The site on this target, a YchJ-like middle NTF2-like domain-containing protein from Chlamydiota, poses a mixed chemical problem. Its helices, strands and loops present aromatic and aliphatic side chains alongside amides, acids and bases. A partner must cover the nonpolar surface while compensating any polar group that it takes away from water.

Target sequence: MSCSCHSEKPYEKCCAPYHAGTLLPPTASALMRSRYSGYALGKVDYILDTTHPDHPDNRIPIAQRRKQIEAFCQQTRFEGLEILSSEDGEPYSYVIFRAILSQNGVDGSFTERSQFAKVKGRWLYLKGERPNVSHGSTRGDE

The starting design is a 65-residue minibinder: SMMKRFFTRLAKRANPKQLKQFMKINPPIMEDPDFGKWVKELLKKKEKEEKKSGGKSKSSKKKKQ

The two are predicted to dock like this:
Amino acid sequence: MSCSCHSEKPYEKCCAPYHAGTLLPPTASALMRSRYSGYALGKVDYILDTTHPDHPDNRIPIAQRRKQIEAFCQQTRFEGLEILSSEDGEPYSYVIFRAILSQNGVDGSFTERSQFAKVKGRWLYLKGERPNVSHGSTRGDE
Amino acid sequence: SMMKRFFTRLAKRANPKQLKQFMKINPPIMEDPDFGKWVKELLKKKEKEEKKSGGKSKSSKKKKQ
Repeated sequence: MSCSCHSEKPYEKCCAPYHAGTLLPPTASALMRSRYSGYALGKVDYILDTTHPDHPDNRIPIAQRRKQIEAFCQQTRFEGLEILSSEDGEPYSYVIFRAILSQNGVDGSFTERSQFAKVKGRWLYLKGERPNVSHGSTRGDE
Repeated sequence: SMMKRFFTRLAKRANPKQLKQFMKINPPIMEDPDFGKWVKELLKKKEKEEKKSGGKSKSSKKKKQ
């Protein structure tokens, strides 16, 4: 079956090895795709395990975080993913993507610039930002 | 996170009725102290804006279900 990350590859040749833990995502983009399909498939532990320890959500008790992620996965339709750009670097990489998501008929699609950090050979999700709009060169853009 | 970015976008696009429904069906994220507080304040703002525009009439269309 096609992978829920919208790569058009079969799941078993795309995100399945990452979810199973038999391979590590080789790039931040691969990690990002695997987290998207992880949400879509309800892989709550995968989301937790691939979040950087310095991520602000780690201040939330683990049981509460698990409930939040689980409910999000269950109540959200994961309808599309488009990678807009990748900036590979060390120790940080950045991916700008658009996620097509909805809940209860309400569109919640968004674009995010995600920062990833490589820690002991593993890419981890560090934080998300609104993408900067370089068109128009707006200062104070948030 | 993808989850909080999504919920933020969803909440900003919602009208007051939709936002109340969001709060009802997403208890775990509403229990997040920062996010939950933000959504409640957003609802107050949206309801205030709706009243100022005169879009809500106390006596228009008695509603139905």

All structures and binding outcomes here are computed, with effects inferred from models of the complex rather than measured.

The binder's first helix lies along the site. Its M2 nestles among target Y36, Y39, F97, L101 and F110, while farther along the chain its P28 rests on target K67, Q68 and A71. Each round makes replacements in the reference, the best design so far, which is initially the starting design.

## Round 1: Positions 6 and 13

The replacements are F to V at position 6 and R to S at position 13. Binder F6 lies against target F72, T76, L101, S102, Q103, G108 and F110, and binder R13 forms a salt bridge with target D107, close to the like-charged R98.

The variant is predicted to bind more weakly and is dropped. Its model has no reliable binding geometry, so new contacts cannot be described. Losing a large ring or an ion pair could each be costly, and this round cannot separate them.

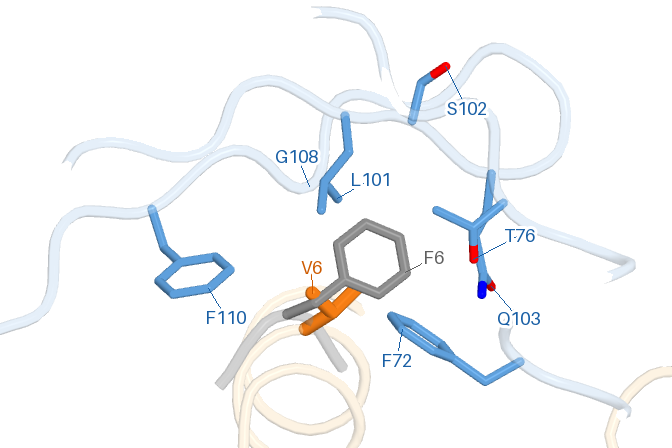
F to V at position 6, with the old side chain gray, the new one orange and target residues, including F72, L101 and F110, blue. Only one of the repeated predictions is pictured each time, with dashes for its possible hydrogen bonds; the text goes by what most predictions agree on, which may be fewer bonds.

## Round 2: Positions 5 and 18

This round combines R to E at position 5 with Q to E at position 18. Binder R5 lies on target F110, E129 and R130, pairs with E112 and hydrogen-bonds to the G128 backbone. Binder Q18 grazes target V106.

Predicted binding is about the same, and the reference stands. E5 still touches F110 but sits near the like-charged E112, while E18 settles against V106. With both acidic and basic target residues nearby, position 5 may have little net charge preference, although the replacements could also offset each other.

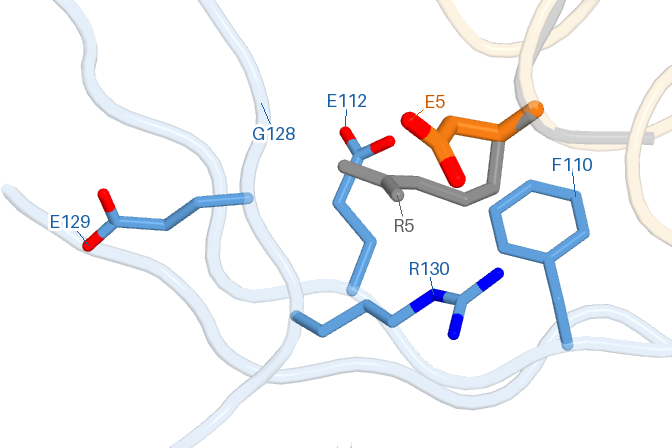
R to E at position 5, with target F110, E112 and R130.

## Round 3: Position 25

The replacement is I to M at position 25. Binder I25 touches target Q103, and its backbone hydrogen-bonds to target Q75.

No clear change in binding is predicted, so isoleucine stays. M25 leans on target N104 instead, apparently exchanging one modest contact with a polar surface for another.

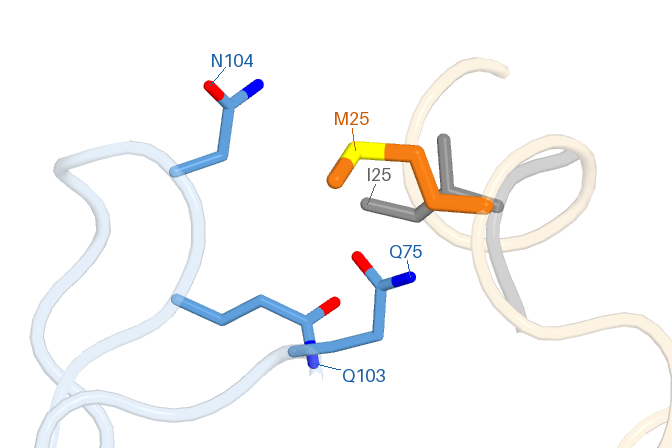
I to M at position 25, beside target Q75, Q103 and N104.

## Round 4: Positions 4 and 32

Here K to Y at position 4 accompanies D to L at position 32. Binder K4 makes a salt bridge with target D57, and binder D32 skims target I60, Q64 and Q68.

The variant is predicted to bind about as tightly as the reference and is set aside. Y4 finds no lasting contact, and L32 only brushes Q68. The bridge to D57 seems dispensable, perhaps because water competes well for both charges.

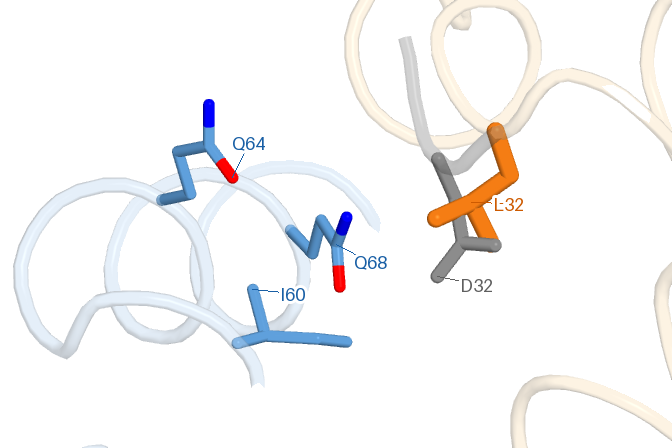
D to L at position 32, with target I60, Q64 and Q68.

## Round 5: Position 34

The replacement D to E at position 34 lengthens an acid in the binder's fourth helix that has no persistent target contact.

Predicted binding holds level, and the reference is retained. E34 keeps the charge, and its extra methylene brings no stable partner within reach.

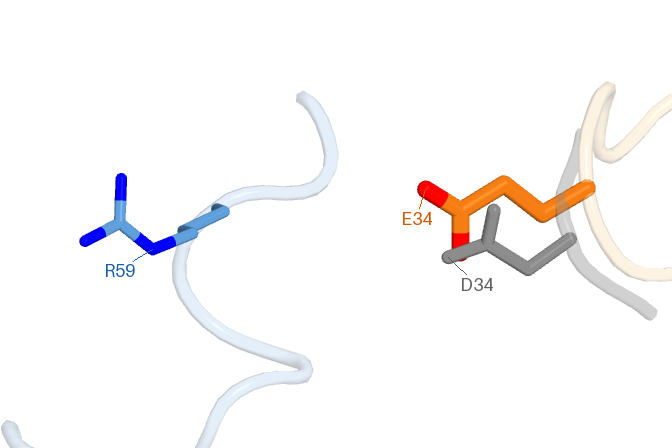
D to E at position 34, with target R59.

## Round 6: Position 50

Farther along that helix, E to D at position 50 shortens another acid that does not engage the target.

The prediction is essentially unchanged, and glutamate remains. D50 also stays clear of the target. Aspartate generally suits helices less well, but no such cost is evident here.

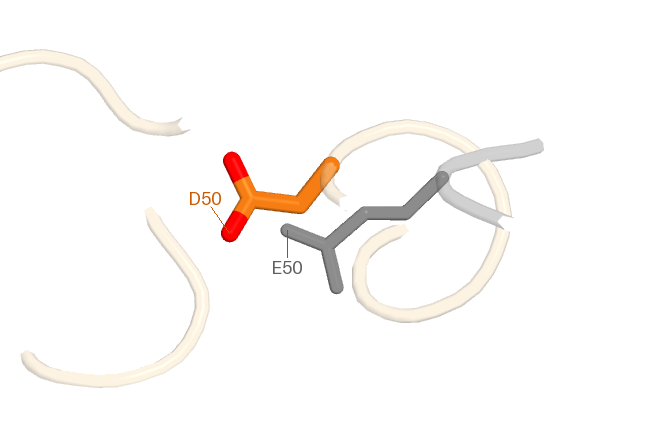
E to D at position 50, with no target residue near enough to draw.

## Round 7: Positions 10 and 25

The replacements are L to R at position 10 and I to F at position 25. Binder L10 rests against target Q103 and V106, while binder I25 meets Q103 and Q75.

Weaker binding is predicted, and neither is kept. R10 hydrogen-bonds to Q103 and still touches V106, but F25 has no steady partner. Binder F6 also loses target T76 and F110, and binder R9 loses G108. Despite new contacts from binder M2 and E31, the first helix seems less well seated, and either replacement could be responsible.

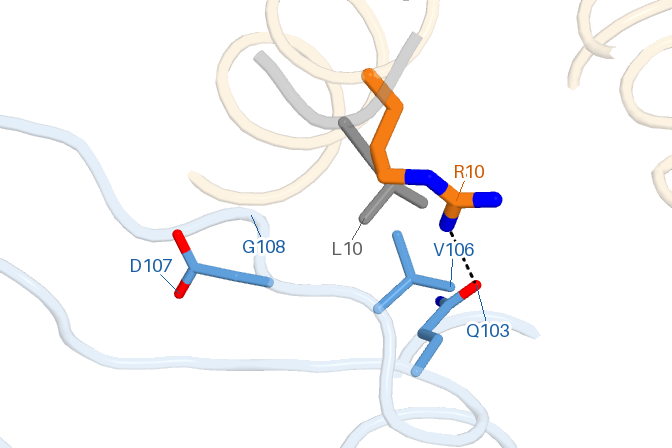
L to R at position 10, with target Q103, V106, D107 and G108.

## Round 8: Positions 26 and 29

This round pairs N to A at position 26 with I to Q at position 29. Binder N26 hydrogen-bonds to target Q103, and binder I29 lightly touches target Q68.

The modelled binding strength scarcely moves, leaving the reference in place. A26 loses hold of the target, while Q29 hydrogen-bonds to the Q68 backbone. One polar contact may compensate for the other, or both may be worth little.

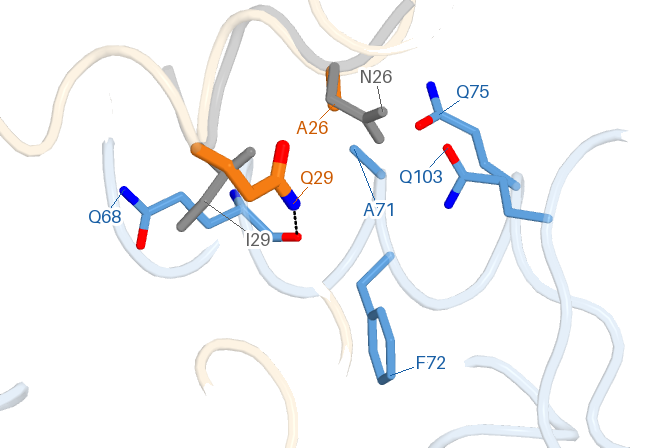
I to Q at position 29 and N to A at position 26, with target Q68, Q75 and Q103.

## Round 9: Position 31

The replacement is E to V at position 31, where the binder's glutamate just reaches target Q64.

Binding is predicted to be much as before, and valine is not adopted. V31 makes no sustained contact, and binder S1 loses its backbone hydrogen bond to target Y125. Neither lost interaction appears essential.

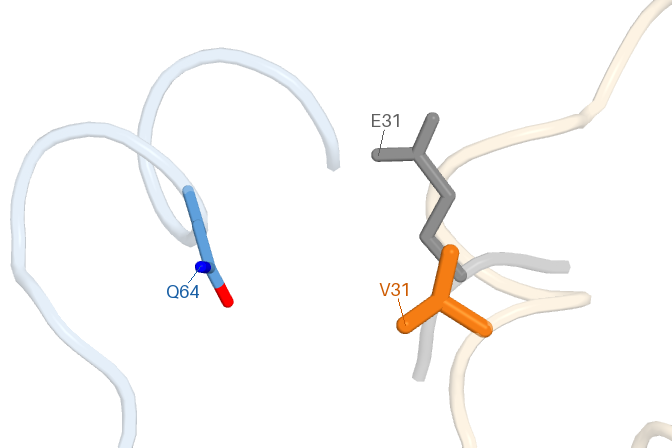
E to V at position 31, near target Q64.

## Round 10: Position 9

The replacement R to E at position 9 reverses a charge in the first helix. Binder R9 lies against target G108.

This variant is predicted to bind more tightly and becomes the reference. E9 preserves the G108 contact and adds a salt bridge to target R130. An acid probably complements that arginine better, especially on a helix already rich in positive charge. The bridge does not persist in later models, so the benefit may be broadly electrostatic.

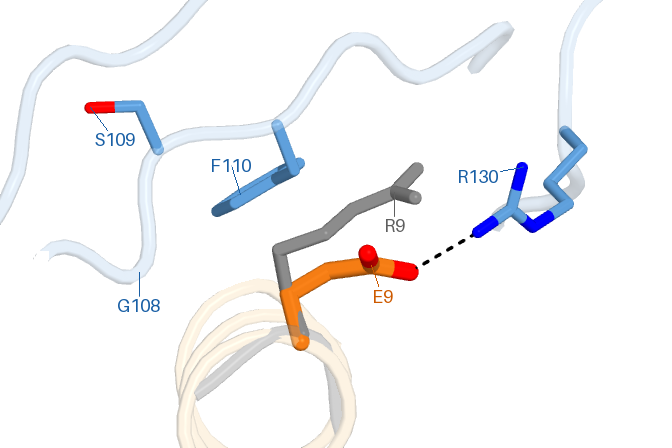
R to E at position 9, with target G108, S109, F110 and R130.

## Round 11: Position 3

The replacement is M to K at position 3. Binder M3 fits against target Q68, I69 and F72.

The lysine variant is predicted to bind more weakly, so methionine stays. K3 still touches Q68 and F72 but loses I69, and it pairs with target D57 in place of binder K4. The likely explanation is that nonpolar packing is sacrificed for a salt bridge that merely replaces an existing one.

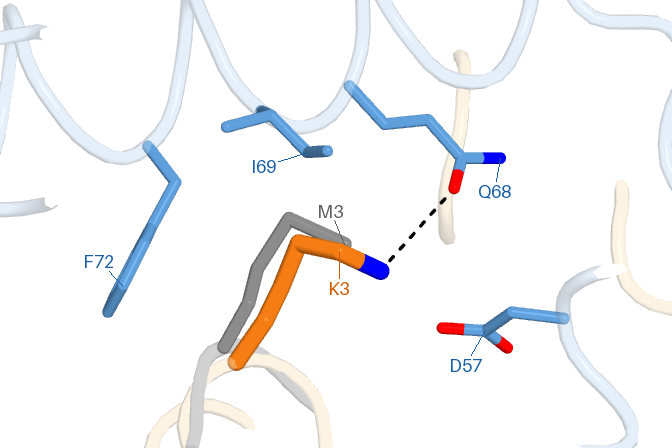
M to K at position 3, among target D57, Q68, I69 and F72.

## Round 12: Position 7

The replacement F to Y at position 7 adds a hydroxyl to a binder ring that rests on target F72.

Tighter binding is predicted, and Y7 joins E9 in the new reference. The ring remains on F72, and the backbone of binder I25 regains a hydrogen bond to target Q75 that lapsed in round 10. The hydroxyl may suit the polar surroundings, but it has no identified partner, so the contacts leave the gain largely unexplained.

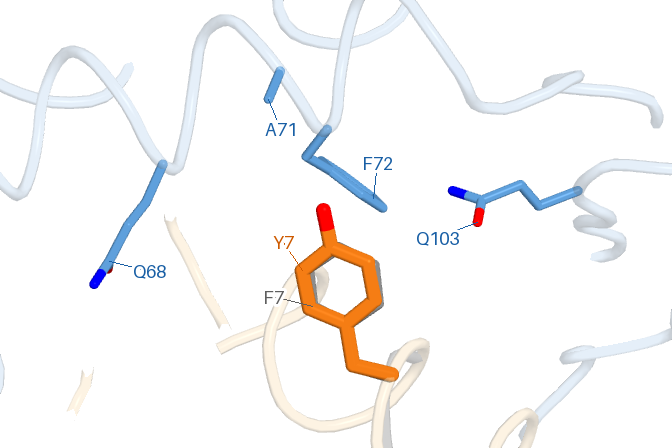
F to Y at position 7, with target Q68, A71, F72 and Q103.

## Round 13: Position 25

The replacement I to M at position 25 is now made in the design carrying Y7 and E9. Binder I25 contacts target Q103 and, through its backbone, Q75.

Predicted binding is comparable, and the reference holds. M25 keeps the backbone hydrogen bond but leaves Q103, suggesting that this side-chain contact contributes little.

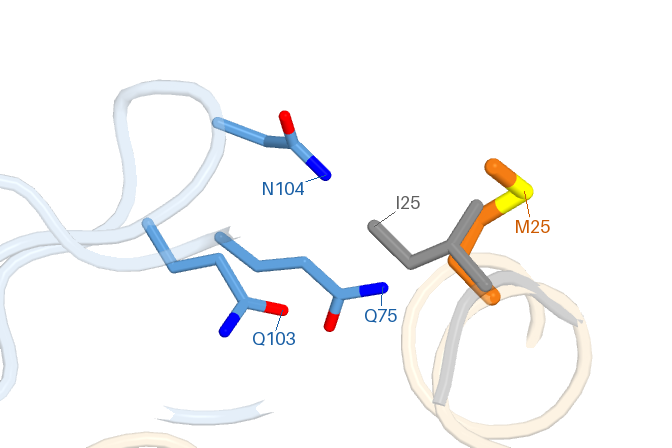
I to M at position 25, with target Q75, Q103 and N104.

## Round 14: Position 5

The replacement is R to K at position 5. In the current reference, binder R5 lies on target F110, close to the positive charge of R130.

The exchange makes no appreciable difference to predicted binding, and arginine remains. K5 also lies on F110, as E5 does in round 2. The aliphatic stretch common to all three may matter more than the charged tip.

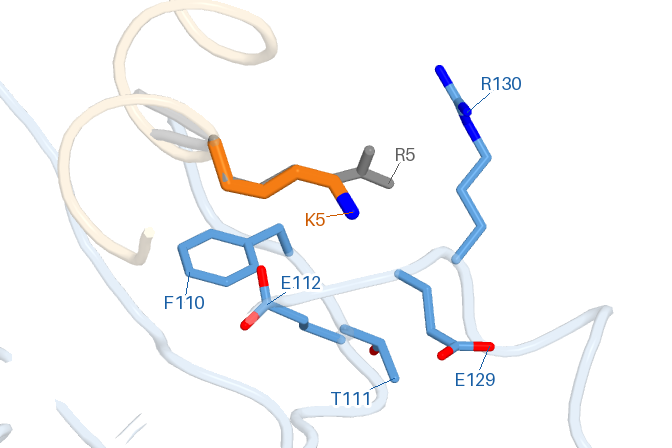
R to K at position 5, with target F110, E112 and R130.

## Round 15: Positions 5 and 9

This round combines R to Y at position 5 with E to R at position 9. Binder R5 touches target F110 near R130, and binder E9 touches target G108.

The variant is predicted to bind much more weakly and is discarded. Yet Y5 spreads over target F110, E112, G128 and E129, hydrogen-bonding to the backbone of the last two, and R9 retains G108. Undoing round 10 probably accounts for some of the loss, while tyrosine's own effect is not isolated. A richer set of contacts does not guarantee better predicted binding.

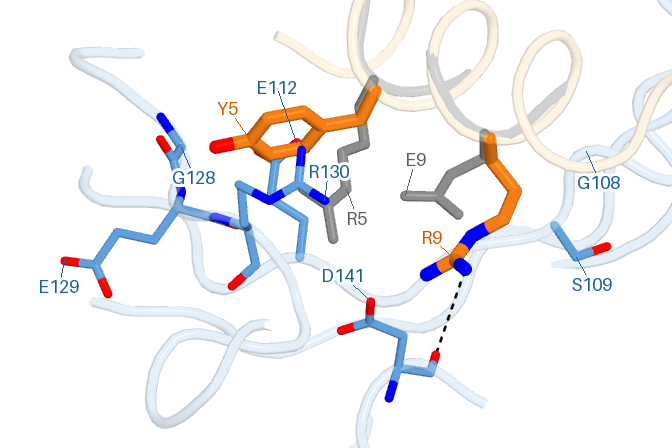
R to Y at position 5 and E to R at position 9, with target G108, E112, G128, E129 and R130.

## Round 16: Position 13

The replacement is R to F at position 13. Binder R13 forms a salt bridge with target D107 and a hydrogen bond to the S109 backbone.

Far weaker binding is predicted, so arginine is retained. F13 makes no lasting target contact. A phenyl ring offers neither charge nor a hydrogen-bond donor, which probably leaves this polar loop unanchored. The loss of R13 may therefore also contribute to the result of round 1.

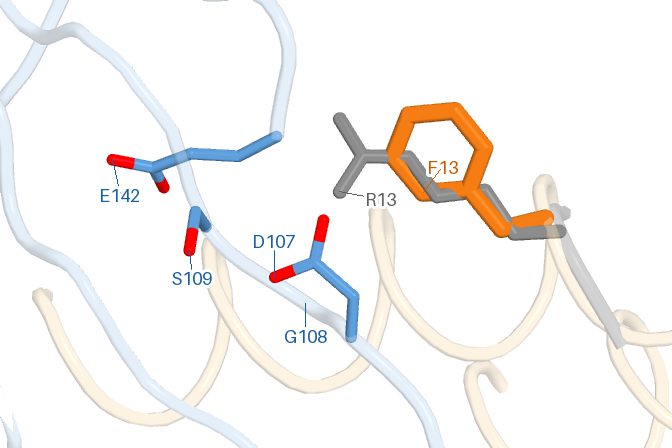
R to F at position 13, with target D107, G108 and S109.

## Round 17: Position 21

The replacement Q to G at position 21 removes a side chain in the binder's second helix that grazes target N104.

The variant is predicted to bind about equally well and is not carried forward. G21 has no stable contact, and binder F6 slips off target F110 without evident penalty. The glutamine seems marginal to recognition.

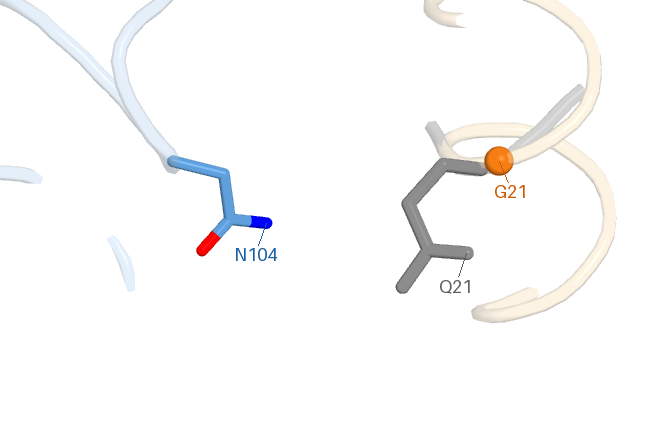
Q to G at position 21, near target N104.

## Round 18: Positions 4 and 25

The replacements are K to M at position 4 and I to M at position 25. Binder K4 pairs with target D57, while binder I25 touches Q103 and hydrogen-bonds through its backbone to Q75.

Together they are predicted to bind more tightly, and both enter the reference. M4 only brushes D57, and M25 skims Q75 and N104, so direct contacts do not explain the gain. Because M25 alone has no clear effect in round 13, the benefit probably comes from M4 or from the combination.

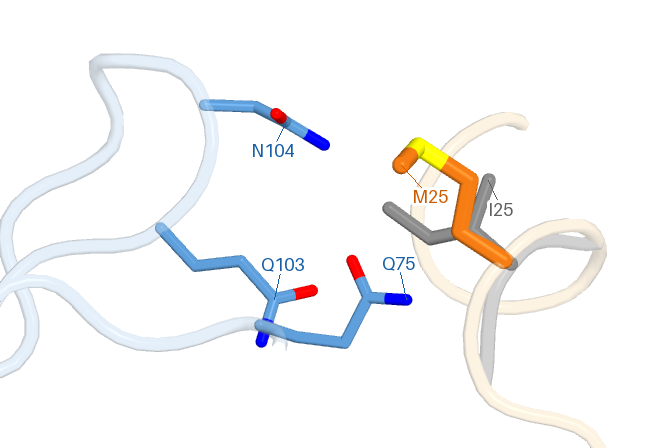
I to M at position 25, shown with target Q75, Q103 and N104.

## What the site asks of a binder

The best design carries M4, Y7, E9 and M25. It is predicted to bind much more tightly than the starting design, and its interface is modelled with confidence.

Final sequence: SMMMRFYTELAKRANPKQLKQFMKMNPPIMEDPDFGKWVKELLKKKEKEEKKSGGKSKSSKKKKQ

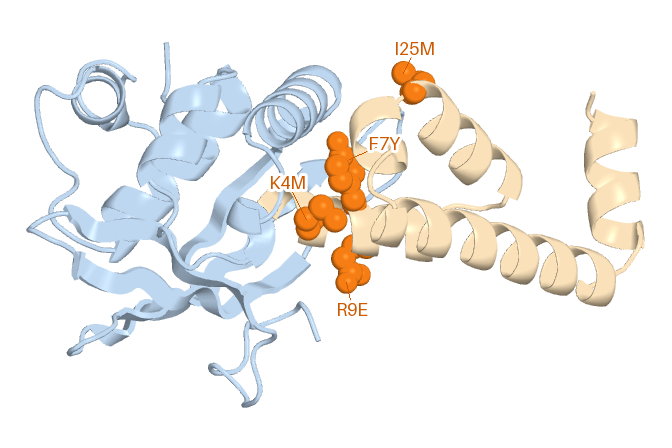
The whole final complex, with the target pale blue, the binder pale orange and side chains that differ from the start as orange spheres.

The predictions favor a binder whose first helix presents a nonpolar face. M2 sits among target Y36, Y39, F97, L101 and F110; M3 covers I69 and F72; F6 spans F72, L101 and Q103; and L10 meets V106. Of these, only M3 is tested alone, so the case for the others rests on their contacts and, for F6 and L10, on paired replacements. At position 7, tyrosine is preferred to phenylalanine against target F72.

Around that face, the predictions favor arginine at binder position 13 for target D107 and the S109 backbone, and an acid at position 9 near target R130. Position 5 accepts lysine as well as arginine against target F110. Position 4 needs no salt bridge to target D57, and methionine there is favored in company with M25. The replacements tried at positions 18, 21, 26, 29, 31, 32, 34 and 50 come with little predicted change.

The models argue against lysine at position 3, a return to arginine at position 9 and a nonpolar ring at position 13. They also disfavor shrinking F6 and R13 together, or combining R10 with F25.